# Antibody Fv mutations against a Bacteroides DUF4945 domain-containing protein

Target, the DUF4945 domain-containing protein: MLLAVLSLSSCYDRSVLDDKGLNYFMPIAENVQYTQDNATVTLTWKIPTEVPEEFIRPIAVQIQVVENDIYRDRITLVNEETSHAFTIDPAKKYRYIVKLVGTFTGDAQETGRTSSVTSKGVIIKIE

Starting Fv, heavy (HC) and light (LC) chains each numbered sequentially: VH: QVQLQESGPGLVAPSQSLSITCTVSGFSLIYATINWVRQPPGKGLEWLGMIFADGHTHYNSALKSRLSISKDNSKSQVFLKMNSLHTDDTARYYCARRRNRALEYWGQGTTLTVSS VL: DIVLTQSPASLSASVGETVTITCRASGNIKNILAWYQQKQGKSPQLLVYYADNLKDGVPSRFSGSGSGTQYSLKINSLQPEDFGSYYCQHSVKSPKTFGGGTKLEIK

The predicted pose of the binder on its target:
């Protein structure tokens, strides 16, 4: 049965649609790159030095895994990590979507905001 | 380097309005939360209010009917406005940048005297 | 509004002594408490954030502690530059009230 494939594409920009305040409010991960050693793909990125002060530190990093154009997985790193390694099948095509997630401090939530904001996704394709 | 500097009228008559400008440099207001604090001569610190990075404001509940905080991100300026001044509003007025839910960087302050 | 009560209001001590200043909150402030030092004629300076985190560059003879409604700033082995006024402030919710201050004077 041929389901599911198209639903992954519609999820990539959810952070922009959910933002009640300024649309740039959560900056994107910087300098997203990868290296590959056989079946091991290592992503690296930088977390911007300036993020809105109303977010709790550490900033979380969310990585969506797309295999052969099908959403496969999403991982969340909660300690401001700047790298993560994946094992891949070299016969398949991979891309990753890297997002930063900001959770508001409790006092900032008193203004009627949502509890968190997700950045735009930075897409990196493994060739 | 992070800097904040307040500028205001110095002397104002009772019942009039105050406008103080906080000019910042070394950081972008787009990401910063700015607080206003005052200190009457010989007395302690009093929190007046704050403006979050996205422009939402909170005020000291005892003063909020008279206070307004706004900003212009492109000019790197934050504004404190206070109406219906009393002599009790005589104080040194500070702006300060929040980091880690504390006031890490302070301006030098500007003195307001409310006198006939 | 949460009220912060600092004690003592003033304190005399000699260089080399250890002193403790307390800050009591009228409600739980969840360790979201800062300590500031203010020397005469100067702006306040942050010492401690989140109750027990020392700001970079602050001497290690300063330390903060506490939880819930009871908090303290301890200064070990006082130096001449430590004399001045000290304030606590909570930031758990608005208004972000200050304590009444503690004046630390040389004996």

All structures and binding outcomes here are computational estimates, and none was measured.

## CDR-H3 and the edge of the interface

HC p.Arg98Ser, in CDR-H3, ranked lower than the starting design. The arginine had formed a salt bridge with target Asp107 and a hydrogen bond to Thr105, whereas the short, neutral serine only grazed target Glu53. Losing the charge pair probably hurt, and HC Tyr31 also lost its backbone hydrogen bond to Glu53.

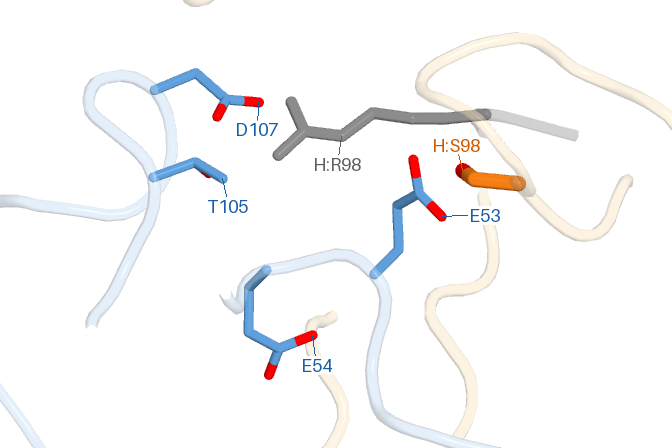
HC p.Arg98Ser near Glu53, Thr105 and Asp107, with the old side chain gray, the new one orange and target residues blue. Dashes in these pictures mark polar contacts in a single prediction; the text counts only contacts that most of the models share.

With HC p.His58Asp/LC p.Val92Gly, predicted binding was essentially unchanged. HC His58, in CDR-H2, had rested against target Glu110 and Thr111, while LC Val92, in CDR-L3, had brushed Asp107 and Glu110. Neither replacement made a steady contact, suggesting that these edge contacts were dispensable.

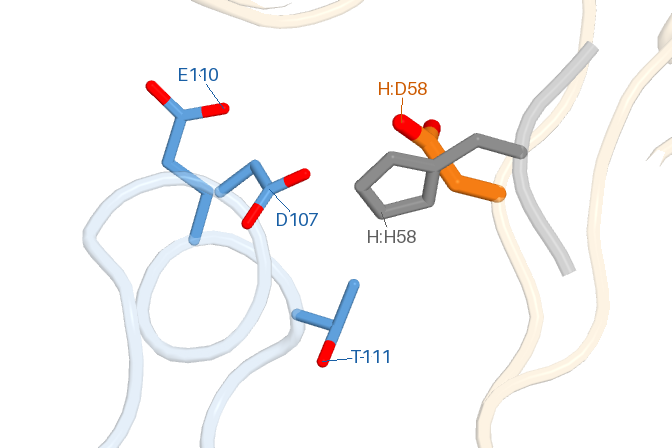
HC p.His58Asp with target Asp107, Glu110 and Thr111.

LC p.Val92Gly alone also ranked level with the start. Removing a side chain that hardly reached the target apparently cost little, and a new salt bridge between HC Arg97 and target Glu53 brought no net gain.

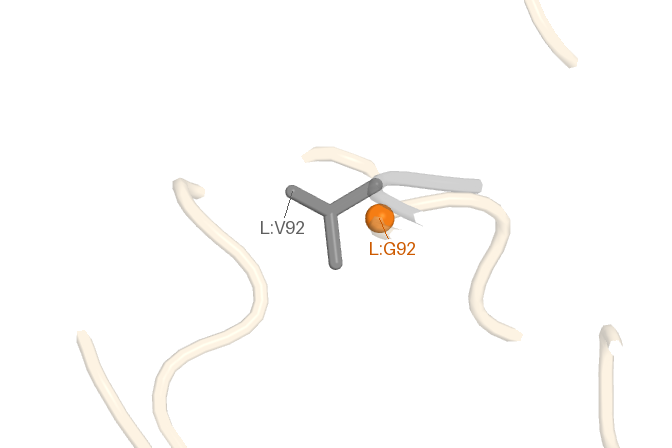
LC p.Val92Gly, with no target residue close enough to show.

HC p.Arg101Leu, in CDR-H3, left the modelled interface about as good as before. Leucine gave up the salt bridge to target Asp107 but still packed against Thr105. HC Arg98 and LC Lys96 also paired with Asp107 in the starting design, which may have made this bridge expendable. None of these mutations was kept.

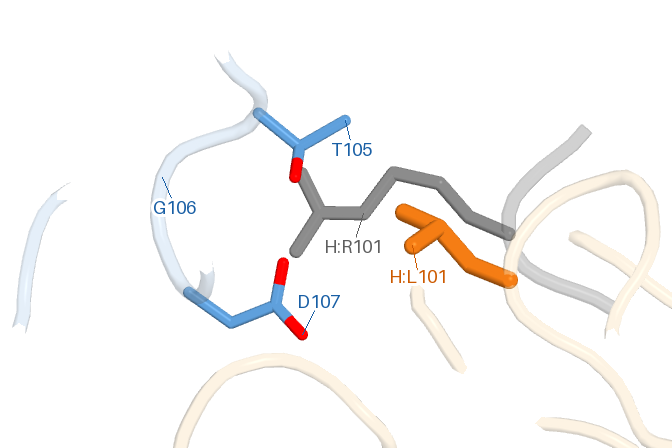
HC p.Arg101Leu beside target Thr105, Gly106 and Asp107.

## Around the target's acidic loop and Asp107

The modelled interface deteriorated sharply with HC p.Tyr31Phe/p.Phe52Arg. HC Tyr31, in CDR-H1, had lain along target Glu50, Val51 and Pro52, and HC Phe52, in CDR-H2, against Glu54, Asp107 and Ala108. The mutant could not be placed reliably. Replacing a ring with a flexible, charged chain was the more drastic change, but the two effects could not be separated.

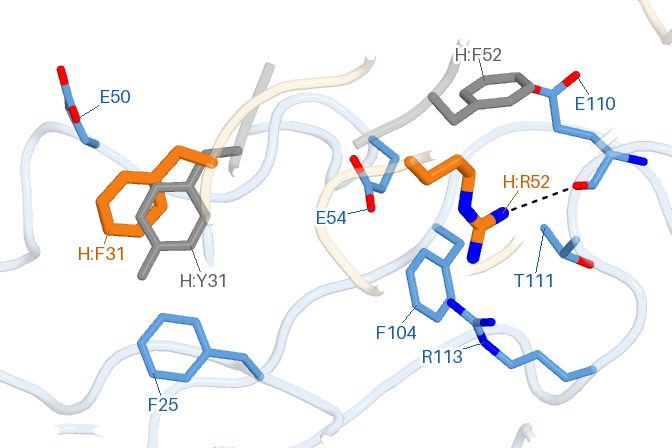
HC p.Tyr31Phe/p.Phe52Arg with target Phe25, Glu50, Glu54, Phe104, Glu110, Thr111 and Arg113.

HC p.Thr33Lys, in CDR-H1, was predicted to weaken binding greatly. Threonine had hydrogen-bonded to target Glu54, and no dependable binding mode emerged with lysine. A positive charge might seem suited to that acidic neighbour, but the long side chain probably lacked room.

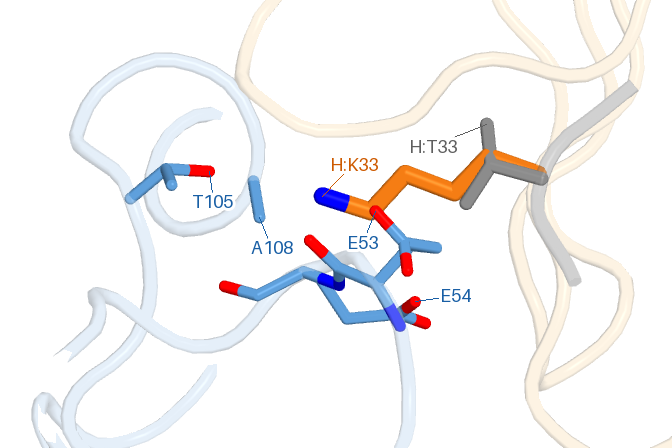
HC p.Thr33Lys laid onto the earlier pose, near target Glu53, Glu54, Thr105 and Ala108.

HC p.Arg98Lys/p.Arg101Val ranked far lower, with no trustworthy pose. Both arginines had engaged target Thr105 and Asp107. Lysine preserved one charge but lacked arginine's broad hydrogen-bonding group, and valine removed the other charge. Disturbing both together may have left Asp107 poorly held.

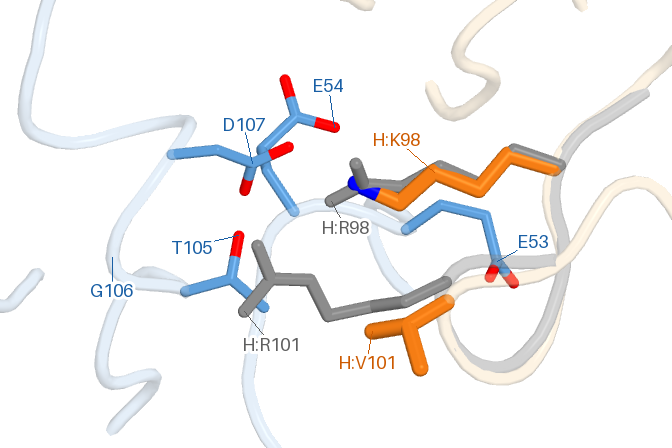
HC p.Arg98Lys/p.Arg101Val laid onto the earlier pose, near target Glu53, Glu54, Thr105 and Asp107.

Predicted binding was reduced by HC p.Tyr31Lys/LC p.Ser94Gln. The tyrosine had offered a flat surface to the target's Glu50–Pro52 stretch, while LC Ser94, in CDR-L3, had only skimmed Glu110. Loss of the ring was a plausible cause, although the pose was uncertain and neither mutation was tried alone.

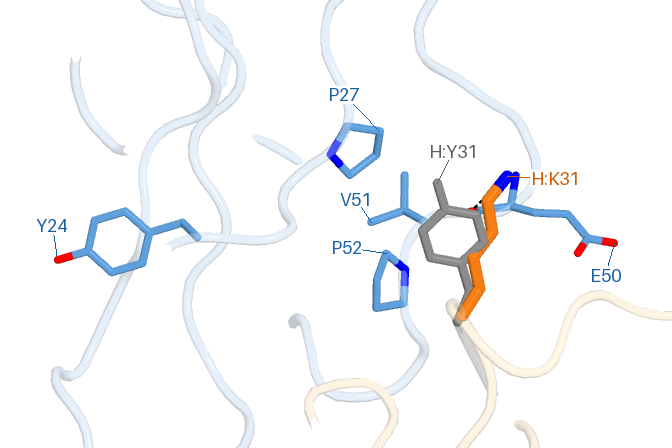
HC p.Tyr31Lys with target Tyr24, Pro27, Glu50, Val51 and Pro52.

For HC p.Arg98Ala/LC p.Ser91Arg, the fall in predicted binding was large. Alanine could not replace the bonds from HC Arg98 to target Thr105 and Asp107. LC Ser91, in CDR-L3, had lightly touched Asp107, but arginine there did not rescue the design and may have crowded it. The model gave no reliable arrangement to check.

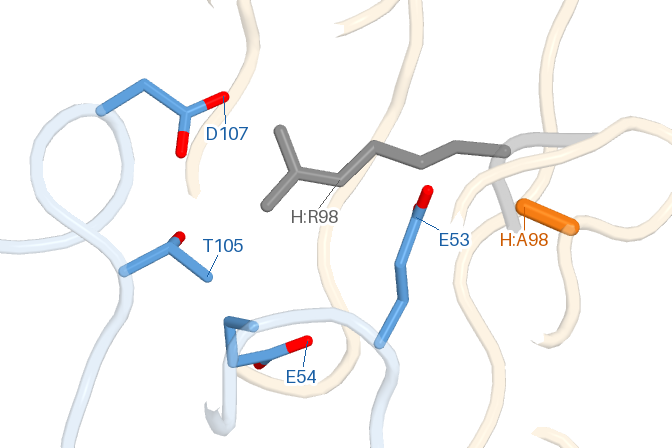
HC p.Arg98Ala near target Glu53, Glu54, Thr105 and Asp107.

HC p.Phe52Leu made the modelled interface deteriorate severely, leaving the pose unresolved. Leucine was still hydrophobic, so the result suggested that the size and flat shape of phenylalanine mattered against target Glu54, Asp107 and Ala108. That would also fit the earlier mutant carrying arginine here.

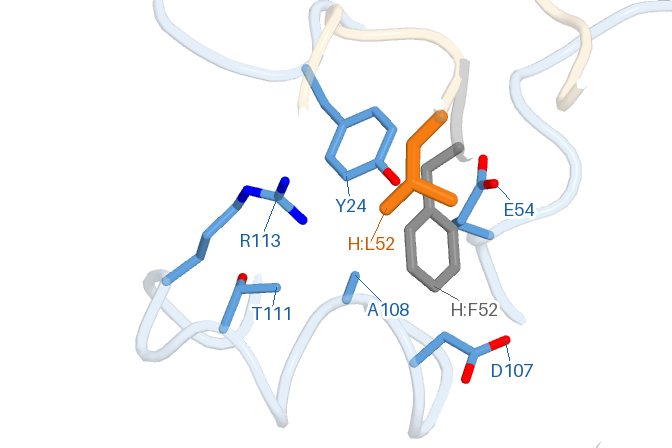
HC p.Phe52Leu among target Tyr24, Glu54, Asp107, Ala108, Thr111 and Arg113.

## CDR-H2 and CDR-H3

HC p.His56Met/p.Arg101Tyr ranked below the start, which remained the best design so far. HC His56, in CDR-H2, had packed against target Thr111 and Arg113 and hydrogen-bonded to the latter. Methionine kept only the packing on Arg113. Tyrosine retained the contact with target Thr105 but not Asp107. Because leucine had tolerated that same loss, suspicion fell on the methionine, though tyrosine's bulk could also have contributed.

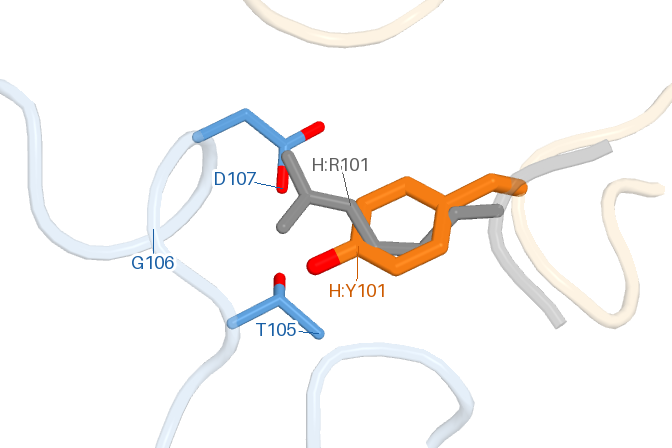
HC p.Arg101Tyr beside target Thr105, Gly106 and Asp107.

Predicted binding was improved by HC p.Asp54Gly, in CDR-H2, and this mutant became the best design so far. The aspartate had touched target Phe25 and formed a salt bridge with Arg113, but it also sat close to the negatively charged Glu54. Glycine removed that side chain and hydrogen-bonded to Glu54 through its backbone, while HC Tyr31 gained contact with Phe25. Relief of the repulsion probably outweighed the lost salt bridge.

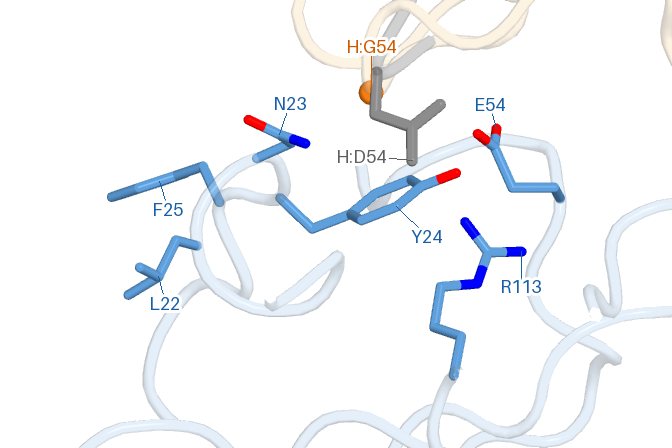
HC p.Asp54Gly with target Leu22, Tyr24, Phe25, Glu54 and Arg113.

Added to that design, HC p.Arg101Val was predicted to weaken binding and was dropped. Valine lost both target Thr105 and Asp107 and merely brushed Glu53. It was probably too short to keep the Thr105 packing that leucine had preserved, although the two were tried on different backgrounds.

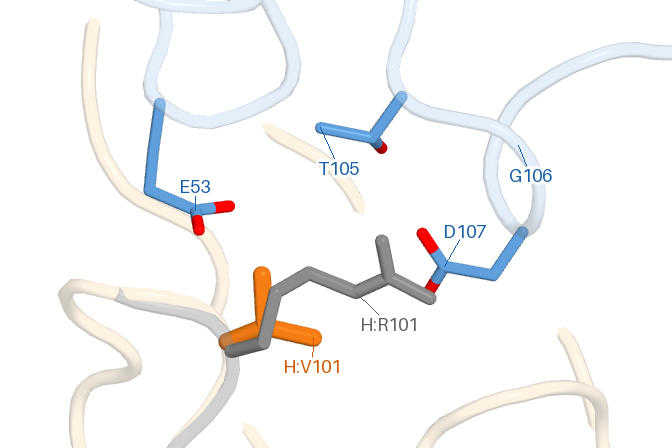
HC p.Arg101Val near target Glu53, Thr105, Gly106 and Asp107.

HC p.Gly54Met/p.His58Leu ranked far higher than the best design so far and replaced it. Methionine kept the backbone hydrogen bond to target Glu54 and nestled against Tyr24, Phe25, Pro52, Phe55 and Phe104, a hydrophobic patch that glycine had left unfilled. Leucine exchanged histidine's hydrogen bond to target Glu110 for packing on Thr111, and HC His56 gained contacts with Tyr24 and Thr111. Filling the patch was the likeliest explanation, but neither mutation was tried alone.

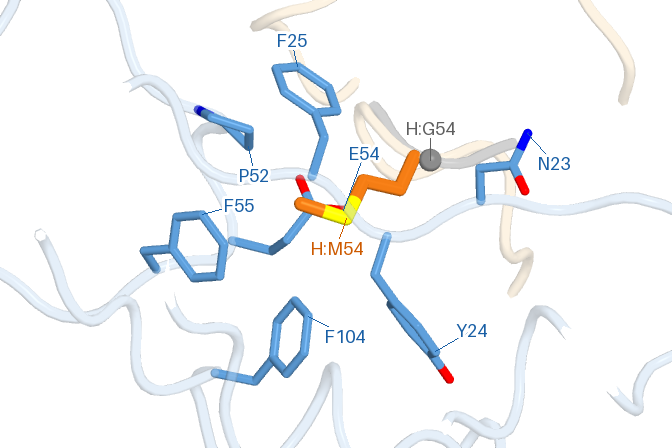
HC p.Gly54Met against target Tyr24, Phe25, Pro52, Glu54, Phe55 and Phe104.

## The interface as a whole

The best design overall carried HC p.Asp54Met/p.His58Leu and ranked far above the start, with a confidently modelled interface.

Its sequence: VH: QVQLQESGPGLVAPSQSLSITCTVSGFSLIYATINWVRQPPGKGLEWLGMIFAMGHTLYNSALKSRLSISKDNSKSQVFLKMNSLHTDDTARYYCARRRNRALEYWGQGTTLTVSS VL: DIVLTQSPASLSASVGETVTITCRASGNIKNILAWYQQKQGKSPQLLVYYADNLKDGVPSRFSGSGSGTQYSLKINSLQPEDFGSYYCQHSVKSPKTFGGGTKLEIK

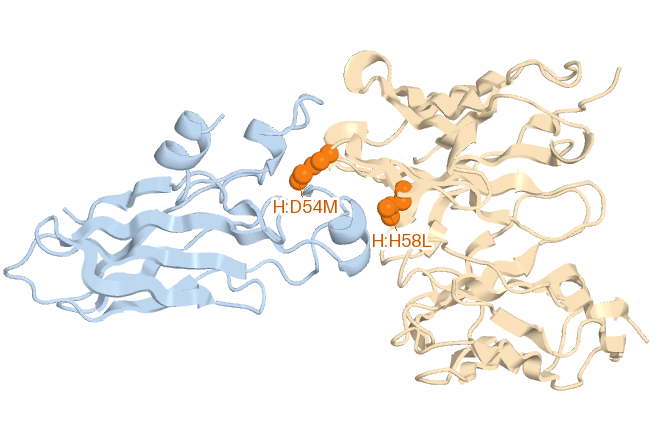
The final complex, with the target pale blue, the binder pale orange and side chains differing from the start as orange spheres.

The predictions favored an uncharged residue at HC 54, beside target Glu54. The best result paired methionine there, filling the aromatic patch, with leucine at HC 58 against target Thr111. They also favored keeping the rings of HC Phe52 and probably HC Tyr31, a compact threonine at HC 33, and, less certainly, HC His56 bonded to target Arg113.

Target Asp107 appeared to want a cluster of positive partners: HC Arg98, HC Arg101 and LC Lys96. Every mutant lacking HC Arg98 ranked lower, whereas HC 101 tolerated leucine, which still reached target Thr105. LC 92 mattered little.

The changes to avoid, by these predictions, were an acid at HC 54, lysine at HC 33, leucine at HC 52, and short side chains at HC 98 or HC 101. Although this target surface was acidic, no mutant that introduced a positive charge ranked higher, so fit seemed to count at least as much as charge.